Minibinder edits against an Aquitalea MerR family regulator

A phenylalanine on one of the target's helices stood out at this site, with nonpolar side chains from the binder gathered around its ring. The target was a MerR family transcriptional regulator from Aquitalea, and the binder was a helical minibinder of 94 residues. All structures and outcomes here were computed, and none was tested by experiment.

Target sequence: MRIGELADQMGMTRDAIRFYERIGLIKPERGPEGSHGYRRYDGSAVRRLGLIRKAKALGFSLGEIQELLDAWANHSFRPEQKRAVIADKIGVIERKILELQELSSELKLALAGIRDECQ

Starting binder sequence: QNILDLAKEIADEGVAKYAGGSEALRKSAQAFKRKVDSFRAKGKRLKKKLKNTPESEIAERARVERQIKEVENSAYDSTGEFLQEIGDIEKAEN

A model of the two together, with the target as the first chain:
Amino acid sequence: MRIGELADQMGMTRDAIRFYERIGLIKPERGPEGSHGYRRYDGSAVRRLGLIRKAKALGFSLGEIQELLDAWANHSFRPEQKRAVIADKIGVIERKILELQELSSELKLALAGIRDECQ
Amino acid sequence: QNILDLAKEIADEGVAKYAGGSEALRKSAQAFKRKVDSFRAKGKRLKKKLKNTPESEIAERARVERQIKEVENSAYDSTGEFLQEIGDIEKAEN
């Protein structure tokens, strides 16, 4: 698909997609030459952008996402190095889960306190 | 390819491109440029601090290197956010 279709499908702007490509987070597909210089993207780009969006929502920076994707694609990383990167990111996620649970508990107490204080 | 230099390039281009645009477009581009200028100033200060930190100060050097990485990550995120925001404003105005 061309960049415009990818942008529409992902809810992103073309310039944001070009930026992700320039910093190495996605790559255009290896297509035939002679498409008048237009870049084409396949399901791999869709999957990578989906992963990037999910990881950002979980609190990862783009630099951290790049490190994670590079570790997954890098065949010279030993399995222990890959496990260490993933374990670190799981820890970040677990800390965010704890923070959200604490916020939820505080809001539940605040809700209960509103009723009590109005009485 | 340094992200702080790339972010400056994108910020300068954004200010120039949207100088004749709506107030929302101009404000978005100018706000991003201010962030990038701040990131670049902090990055320069931290790189100078690292250069001036003796190699024997292993913990302090690691701390400064982490701060540089944090500035670079902020520049990555802010650039992506700007490029999404400015495009959304253009769509909404067209």

In the starting model, that ring, target Phe19, met Ile3, Leu6 and Ile10 from binder helix 1 and Thr79 and Leu83 from helix 3. Helix 3 also spanned the site, from target Ser61 and Leu62 on one side to the Gly11 to Thr13 loop on the other. Each mutant was built from and compared with the parent, meaning the best design up to that point.

1. With L6F, E9V, K69L and K91I, the modelled interface deteriorated. In the parent, binder Leu6 lay against target Phe19 and Arg22, Glu9 and Lys69 formed salt bridges with target Arg22 and Glu67, and Lys91 grazed target Asp8. The mutant could not be placed reliably. Nonpolar replacements cannot form salt bridges, which may have contributed, but no edit was isolated.

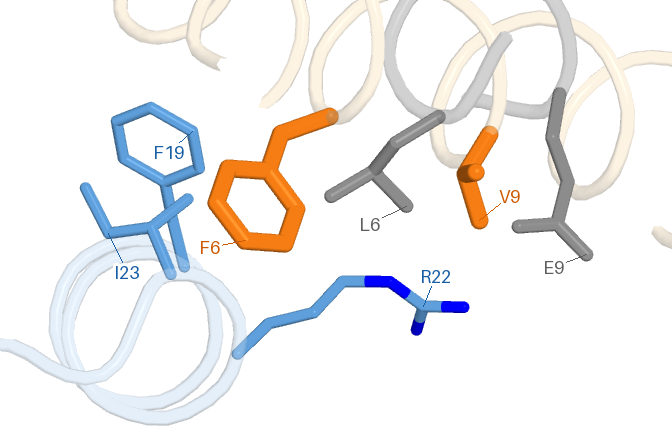
Binder edits L6F and E9V, with old side chains in gray, new ones in orange, and target Phe19, Arg22 and Ile23 in blue. Here and below, any dashes link polar atoms that lie close in one sampled model; only those that persist from model to model count as bonds in the text.

2. Q84I alone was predicted to weaken binding. Gln84, on binder helix 3, had hydrogen-bonded to the backbone of target Gly11 and Thr13 while resting against Met12. With isoleucine, no dependable arrangement of the complex emerged. A hydrocarbon side chain offers nothing to backbone polar groups, so the lost hydrogen bonds were the likely cause.

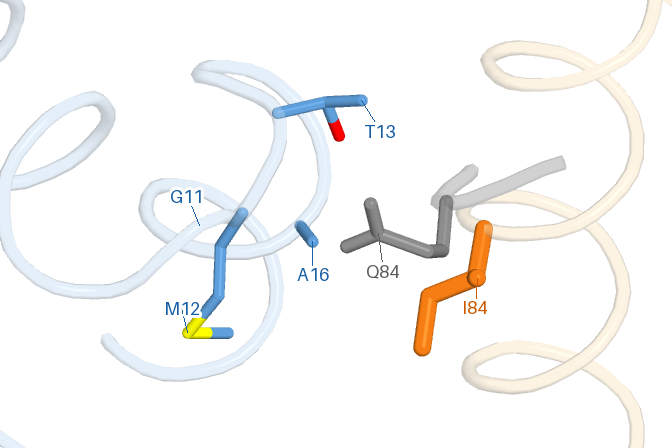
Q84I beside target Gly11, Met12, Thr13 and Ala16.

3. Pairing L6F with N73S gave a predicted loss. Asn73, on binder helix 3, had leaned on target Ser61 and hydrogen-bonded to it, and the mutant's position on the target was uncertain. Serine may have been too short for that bond, or phenylalanine too bulky beside target Phe19 and Arg22. The starting design remained the parent.

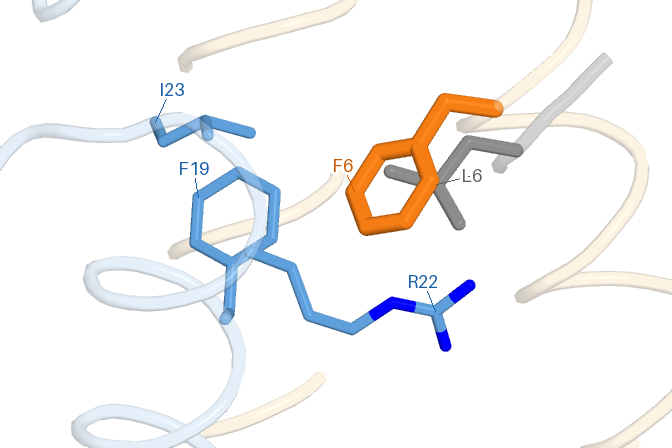
L6F near target Phe19, Arg22 and Ile23.

4. L83Y raised computed binding, and this mutant became the parent. Like the leucine before it, Tyr83 on binder helix 3 contacted target Asp15, Ala16 and Phe19 and hydrogen-bonded through its own backbone to target Thr13. Binder Leu6 meanwhile lost contact with target Phe19. Since position 83 kept the same partners, the gain may have come from a broad aromatic ring covering them more fully.

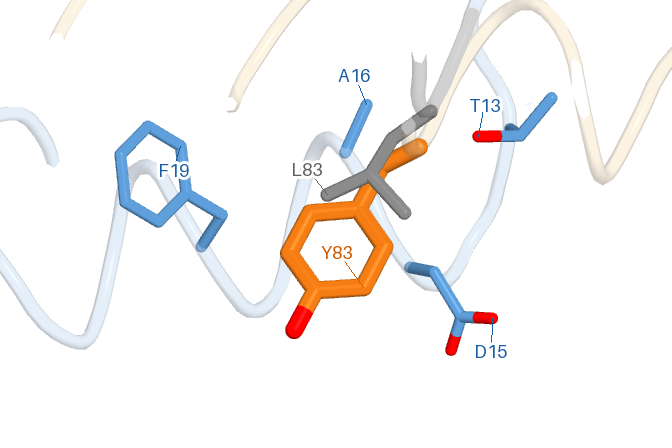
L83Y with target Thr13, Asp15, Ala16 and Phe19.

5. G21K, N73D, G80V and Y83A together produced a large predicted loss, with no trustworthy placement of the binder. In the parent, binder Gly21 sat in a loop without lasting target contact, and Gly80 only brushed target Ala16 and Phe19. Removing the ring at position 83 plausibly cost packing, although the added bulk at 80 and the new charge near target Ser61 could also have mattered.

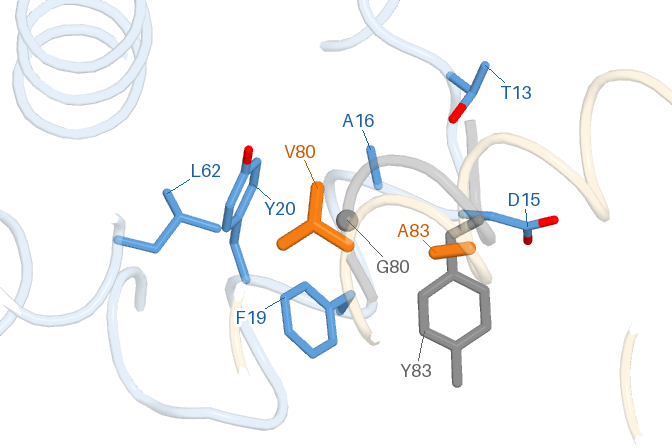
Y83A and G80V among target Thr13, Asp15, Ala16, Phe19, Tyr20 and Leu62.

6. After Y76M and D88E, both on helix 3, the modelled interface improved, and the pair was carried forward. Binder Tyr76 had lain against target Ile23, Leu62 and Gly63. Met76 kept those neighbours and also reached Phe19, whereas position 88 only skimmed target Thr13 before and after. Flexible methionine probably fitted this nonpolar patch better than a rigid ring, though the edits were not tested separately.

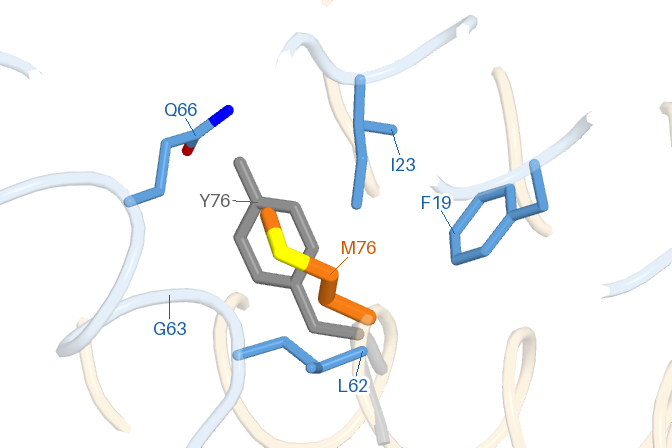
Y76M with target Phe19, Ile23, Leu62, Gly63 and Gln66.

7. The combination of P54S, S78T, G80A and I86S was predicted to strengthen binding, and all four edits entered the parent. Binder position 54, in a loop, and positions 78 and 86, on helix 3, made no persistent target contact in either design. Ala80 settled against target Phe19, which glycine had scarcely reached. Its methyl group may have filled a small gap, and alanine also favors helices more than glycine does, but the other edits could have contributed indirectly.

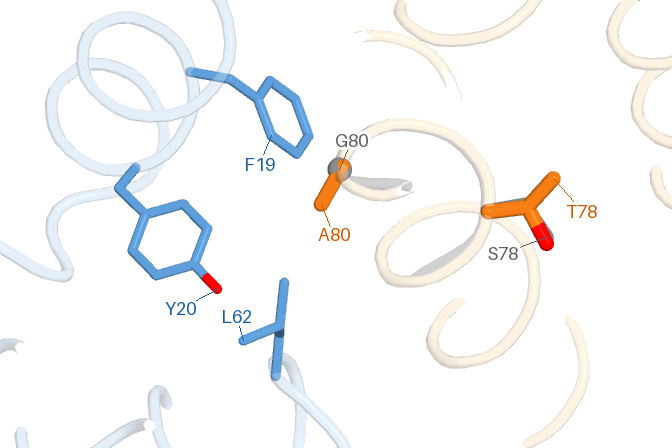
G80A and S78T, shown with target Phe19, Tyr20 and Leu62.

8. With N73D and Q84G, computed binding went down. Binder Asp73 lacked the asparagine's hydrogen bond to target Ser61 and made only glancing contact with Ser61, Gly63 and Glu64. Binder Gly84 gave up the bonds to the target loop and merely grazed Thr13. Binder Ile3 gained contact with target Phe19, which apparently did not compensate for losing polar anchors on both sides of the site.

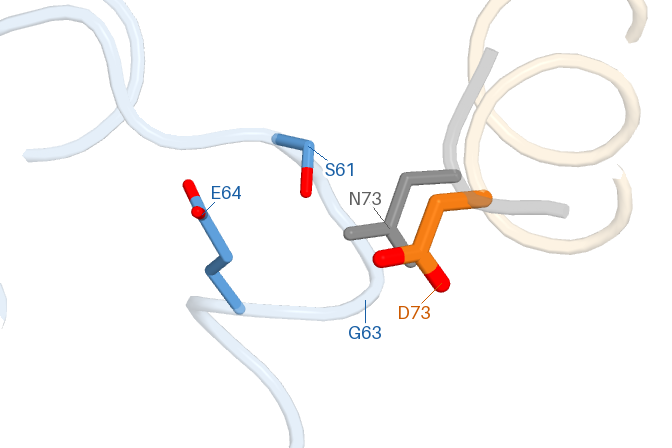
N73D near target Ser61, Gly63 and Glu64.

9. I3L, E9D, Y83W and Q84R made the modelled interface deteriorate sharply, and the binder sat differently on the target. Trp83 lay against target Ile23, Leu25, Leu62 and Gln66, away from the patch that tyrosine had covered, while Leu3 met target Asp15 and Phe19. Binder Asp9 and Arg84 found no stable partners, so the salt bridge to target Arg22 and the bonds to the loop were gone. The larger residues at 83 and 84 may not have fitted the original arrangement.

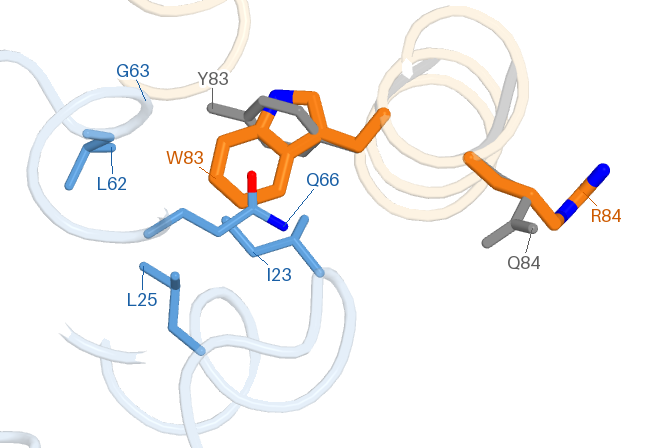
Y83W and Q84R with target Ile23, Leu25, Leu62, Gly63 and Gln66, the old binder overlaid on the new pose.

10. E9R with A80D was a predicted loss. Binder Arg9 put a positive charge beside target Arg22, where there had been a salt bridge. Binder Asp80 exchanged alanine's contact with target Phe19 for a hydrogen bond to Tyr20, a salt bridge with Lys56 and contact with Leu62. Helix 1 gained contacts too, but binder Asn73 and Tyr83 lost their hydrogen bonds. Charge repulsion and the cost of burying a carboxylate may have outweighed the new interactions.

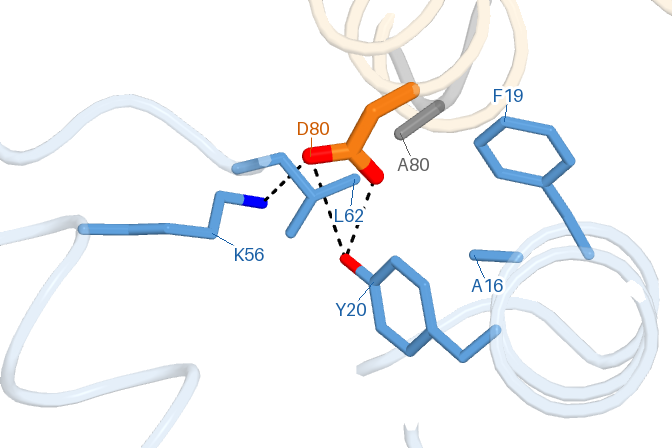
A80D among target Ala16, Phe19, Tyr20, Lys56 and Leu62.

11. The binder edits A16E, A80V, Y83L and Q84E were predicted to weaken binding. Position 16, on helix 1, stayed out of the interface, and Val80 reached target Tyr20 and Leu62 as well as Phe19. Leu83 kept the tyrosine's partners. Glu84 still bonded to the backbone of target Thr13 but no longer to Gly11, and binder Asn73 lost its bond to target Ser61. Reversing L83Y probably contributed, as may the inability of charged glutamate to donate a side-chain hydrogen bond.

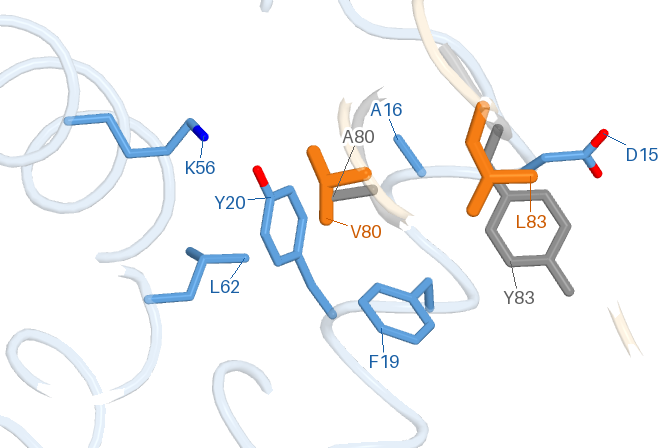
Y83L and A80V with target Asp15, Ala16, Phe19, Tyr20, Lys56 and Leu62.

12. Q84W by itself sent computed binding down steeply. Tryptophan kept none of the glutamine's hold on the target loop, and the effect spread along helix 3. Binder Tyr83 and Asn73 lost their hydrogen bonds to target Thr13 and Ser61, and Ala80 came away from target Phe19. New contacts from helix 1 did not make up for this, suggesting that the bulky ring had unseated the more important helix.

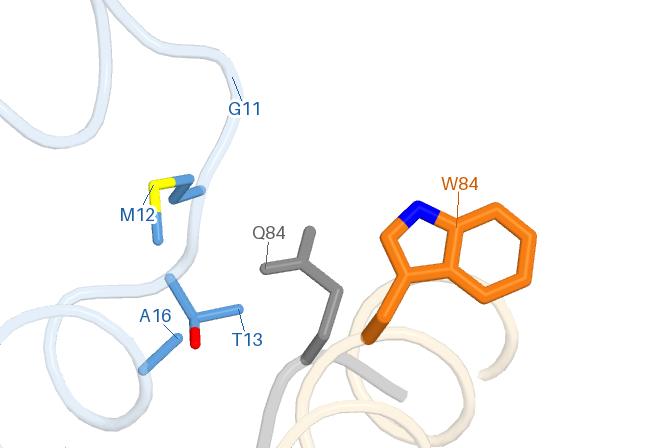
Q84W beside target Gly11, Met12, Thr13 and Ala16.

13. M76H and D77E brought a large predicted loss. Binder His76 retained contact with target Ile23 and Leu62 but not Phe19 or Gly63. Binder Asp77 had rested against target Ser61 and hydrogen-bonded to the Leu62 backbone, whereas the longer Glu77 paired with target Lys56 instead. That salt bridge seemed a poor exchange for the backbone bond and the methionine's wider nonpolar contact.

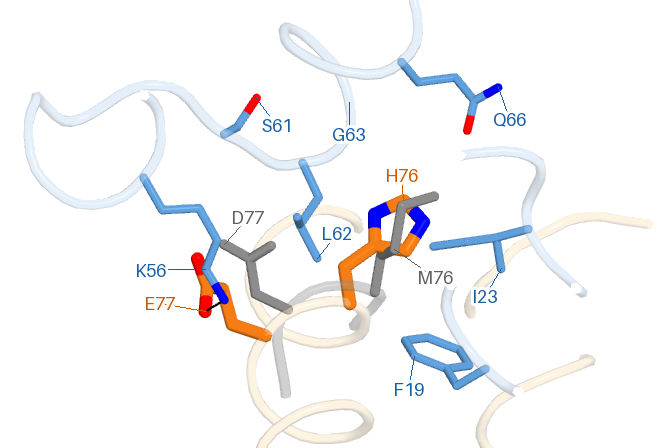
M76H and D77E with target Phe19, Ile23, Lys56, Ser61, Leu62 and Gly63.

14. Under L6M, K17R, N73M and Q84E, the modelled interface deteriorated greatly. On binder helix 1, Met6 added target Phe19 and Ile23 to its Arg22 contact, and Arg17 turned a faint contact with target Asp15 into a salt bridge. On helix 3, Met73 left target Ser61 for Gly63 and Glu67, Glu84 held nothing consistently, and Tyr83 lost its backbone bond. Again, additions on helix 1 appeared unable to replace the hydrogen bonds of helix 3.

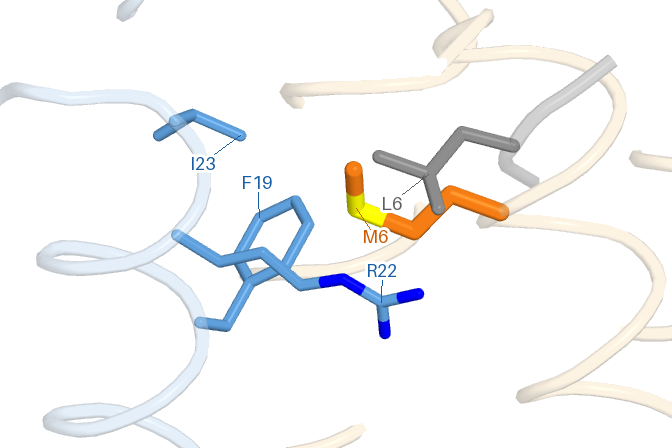
L6M near target Phe19, Arg22 and Ile23.

15. L6M, D77E, T79F and E88L lowered computed binding. Binder Met6 and Phe79 kept their predecessors' partners, and Leu88 made firmer contact with target Thr13. This time Glu77 reached target Lys56 while preserving the bond to the Leu62 backbone. Elsewhere, binder Ile10 shifted from target Phe19 to Arg22, binder Glu13 paired with that arginine, and Asn73 lost its bond to target Ser61. These mixed changes did not clearly explain the result.

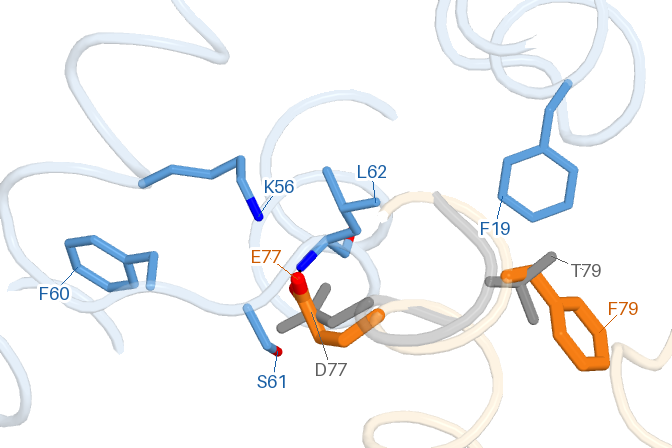
D77E and T79F with target Phe19, Lys56, Phe60, Ser61 and Leu62.

16. K91R left computed binding about the same, and the parent was retained. Lys91, near the end of binder helix 3, had formed a salt bridge with target Asp8, while arginine made no lasting contact. This peripheral ion pair therefore seemed to contribute little.

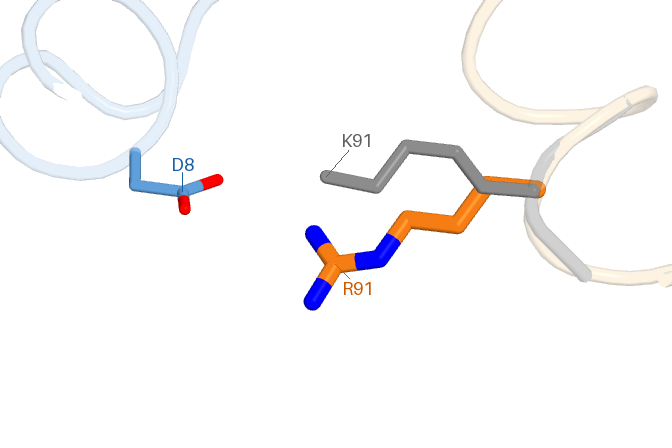
K91R and target Asp8.

The best design overall was mutant 7, which carried P54S, Y76M, S78T, G80A, L83Y, I86S and D88E. It showed a large predicted gain over the start, and its interface was modelled with confidence.

Final binder sequence: QNILDLAKEIADEGVAKYAGGSEALRKSAQAFKRKVDSFRAKGKRLKKKLKNTSESEIAERARVERQIKEVENSAMDTTAEFYQESGEIEKAEN

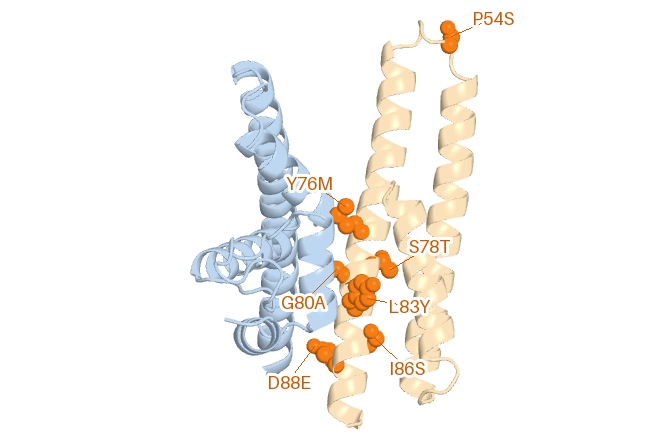
The whole final complex, with the target in pale blue, the binder in pale orange, and side chains that differ from the start as orange spheres.

The predictions favored a binder that surrounded target Phe19 with well-fitted, mostly nonpolar side chains: tyrosine at 83, methionine at 76 and a small alanine at 80, supported by Ile10 and Thr79. Of these, only the tyrosine's benefit was shown in isolation. On either side, they favored polar anchors from helix 3, with the Gln84 amide bonding to the backbone of target Gly11 and Thr13, Asn73 to target Ser61, and the short Asp77 to the backbone of target Leu62. On helix 1, Leu6 and the acidic Glu9 complemented target Arg22.

The clearest thing to avoid was replacing Gln84, since every mutant that did so was a predicted loss, including both single edits. Evidence from combined edits also argued against changing Glu9, Asn73 or Asp77, against a larger or charged residue at 80, and against alanine or tryptophan at 83. Extra salt bridges and extra packing from helix 1 brought no predicted gain when the hydrogen bonds of helix 3 were lost.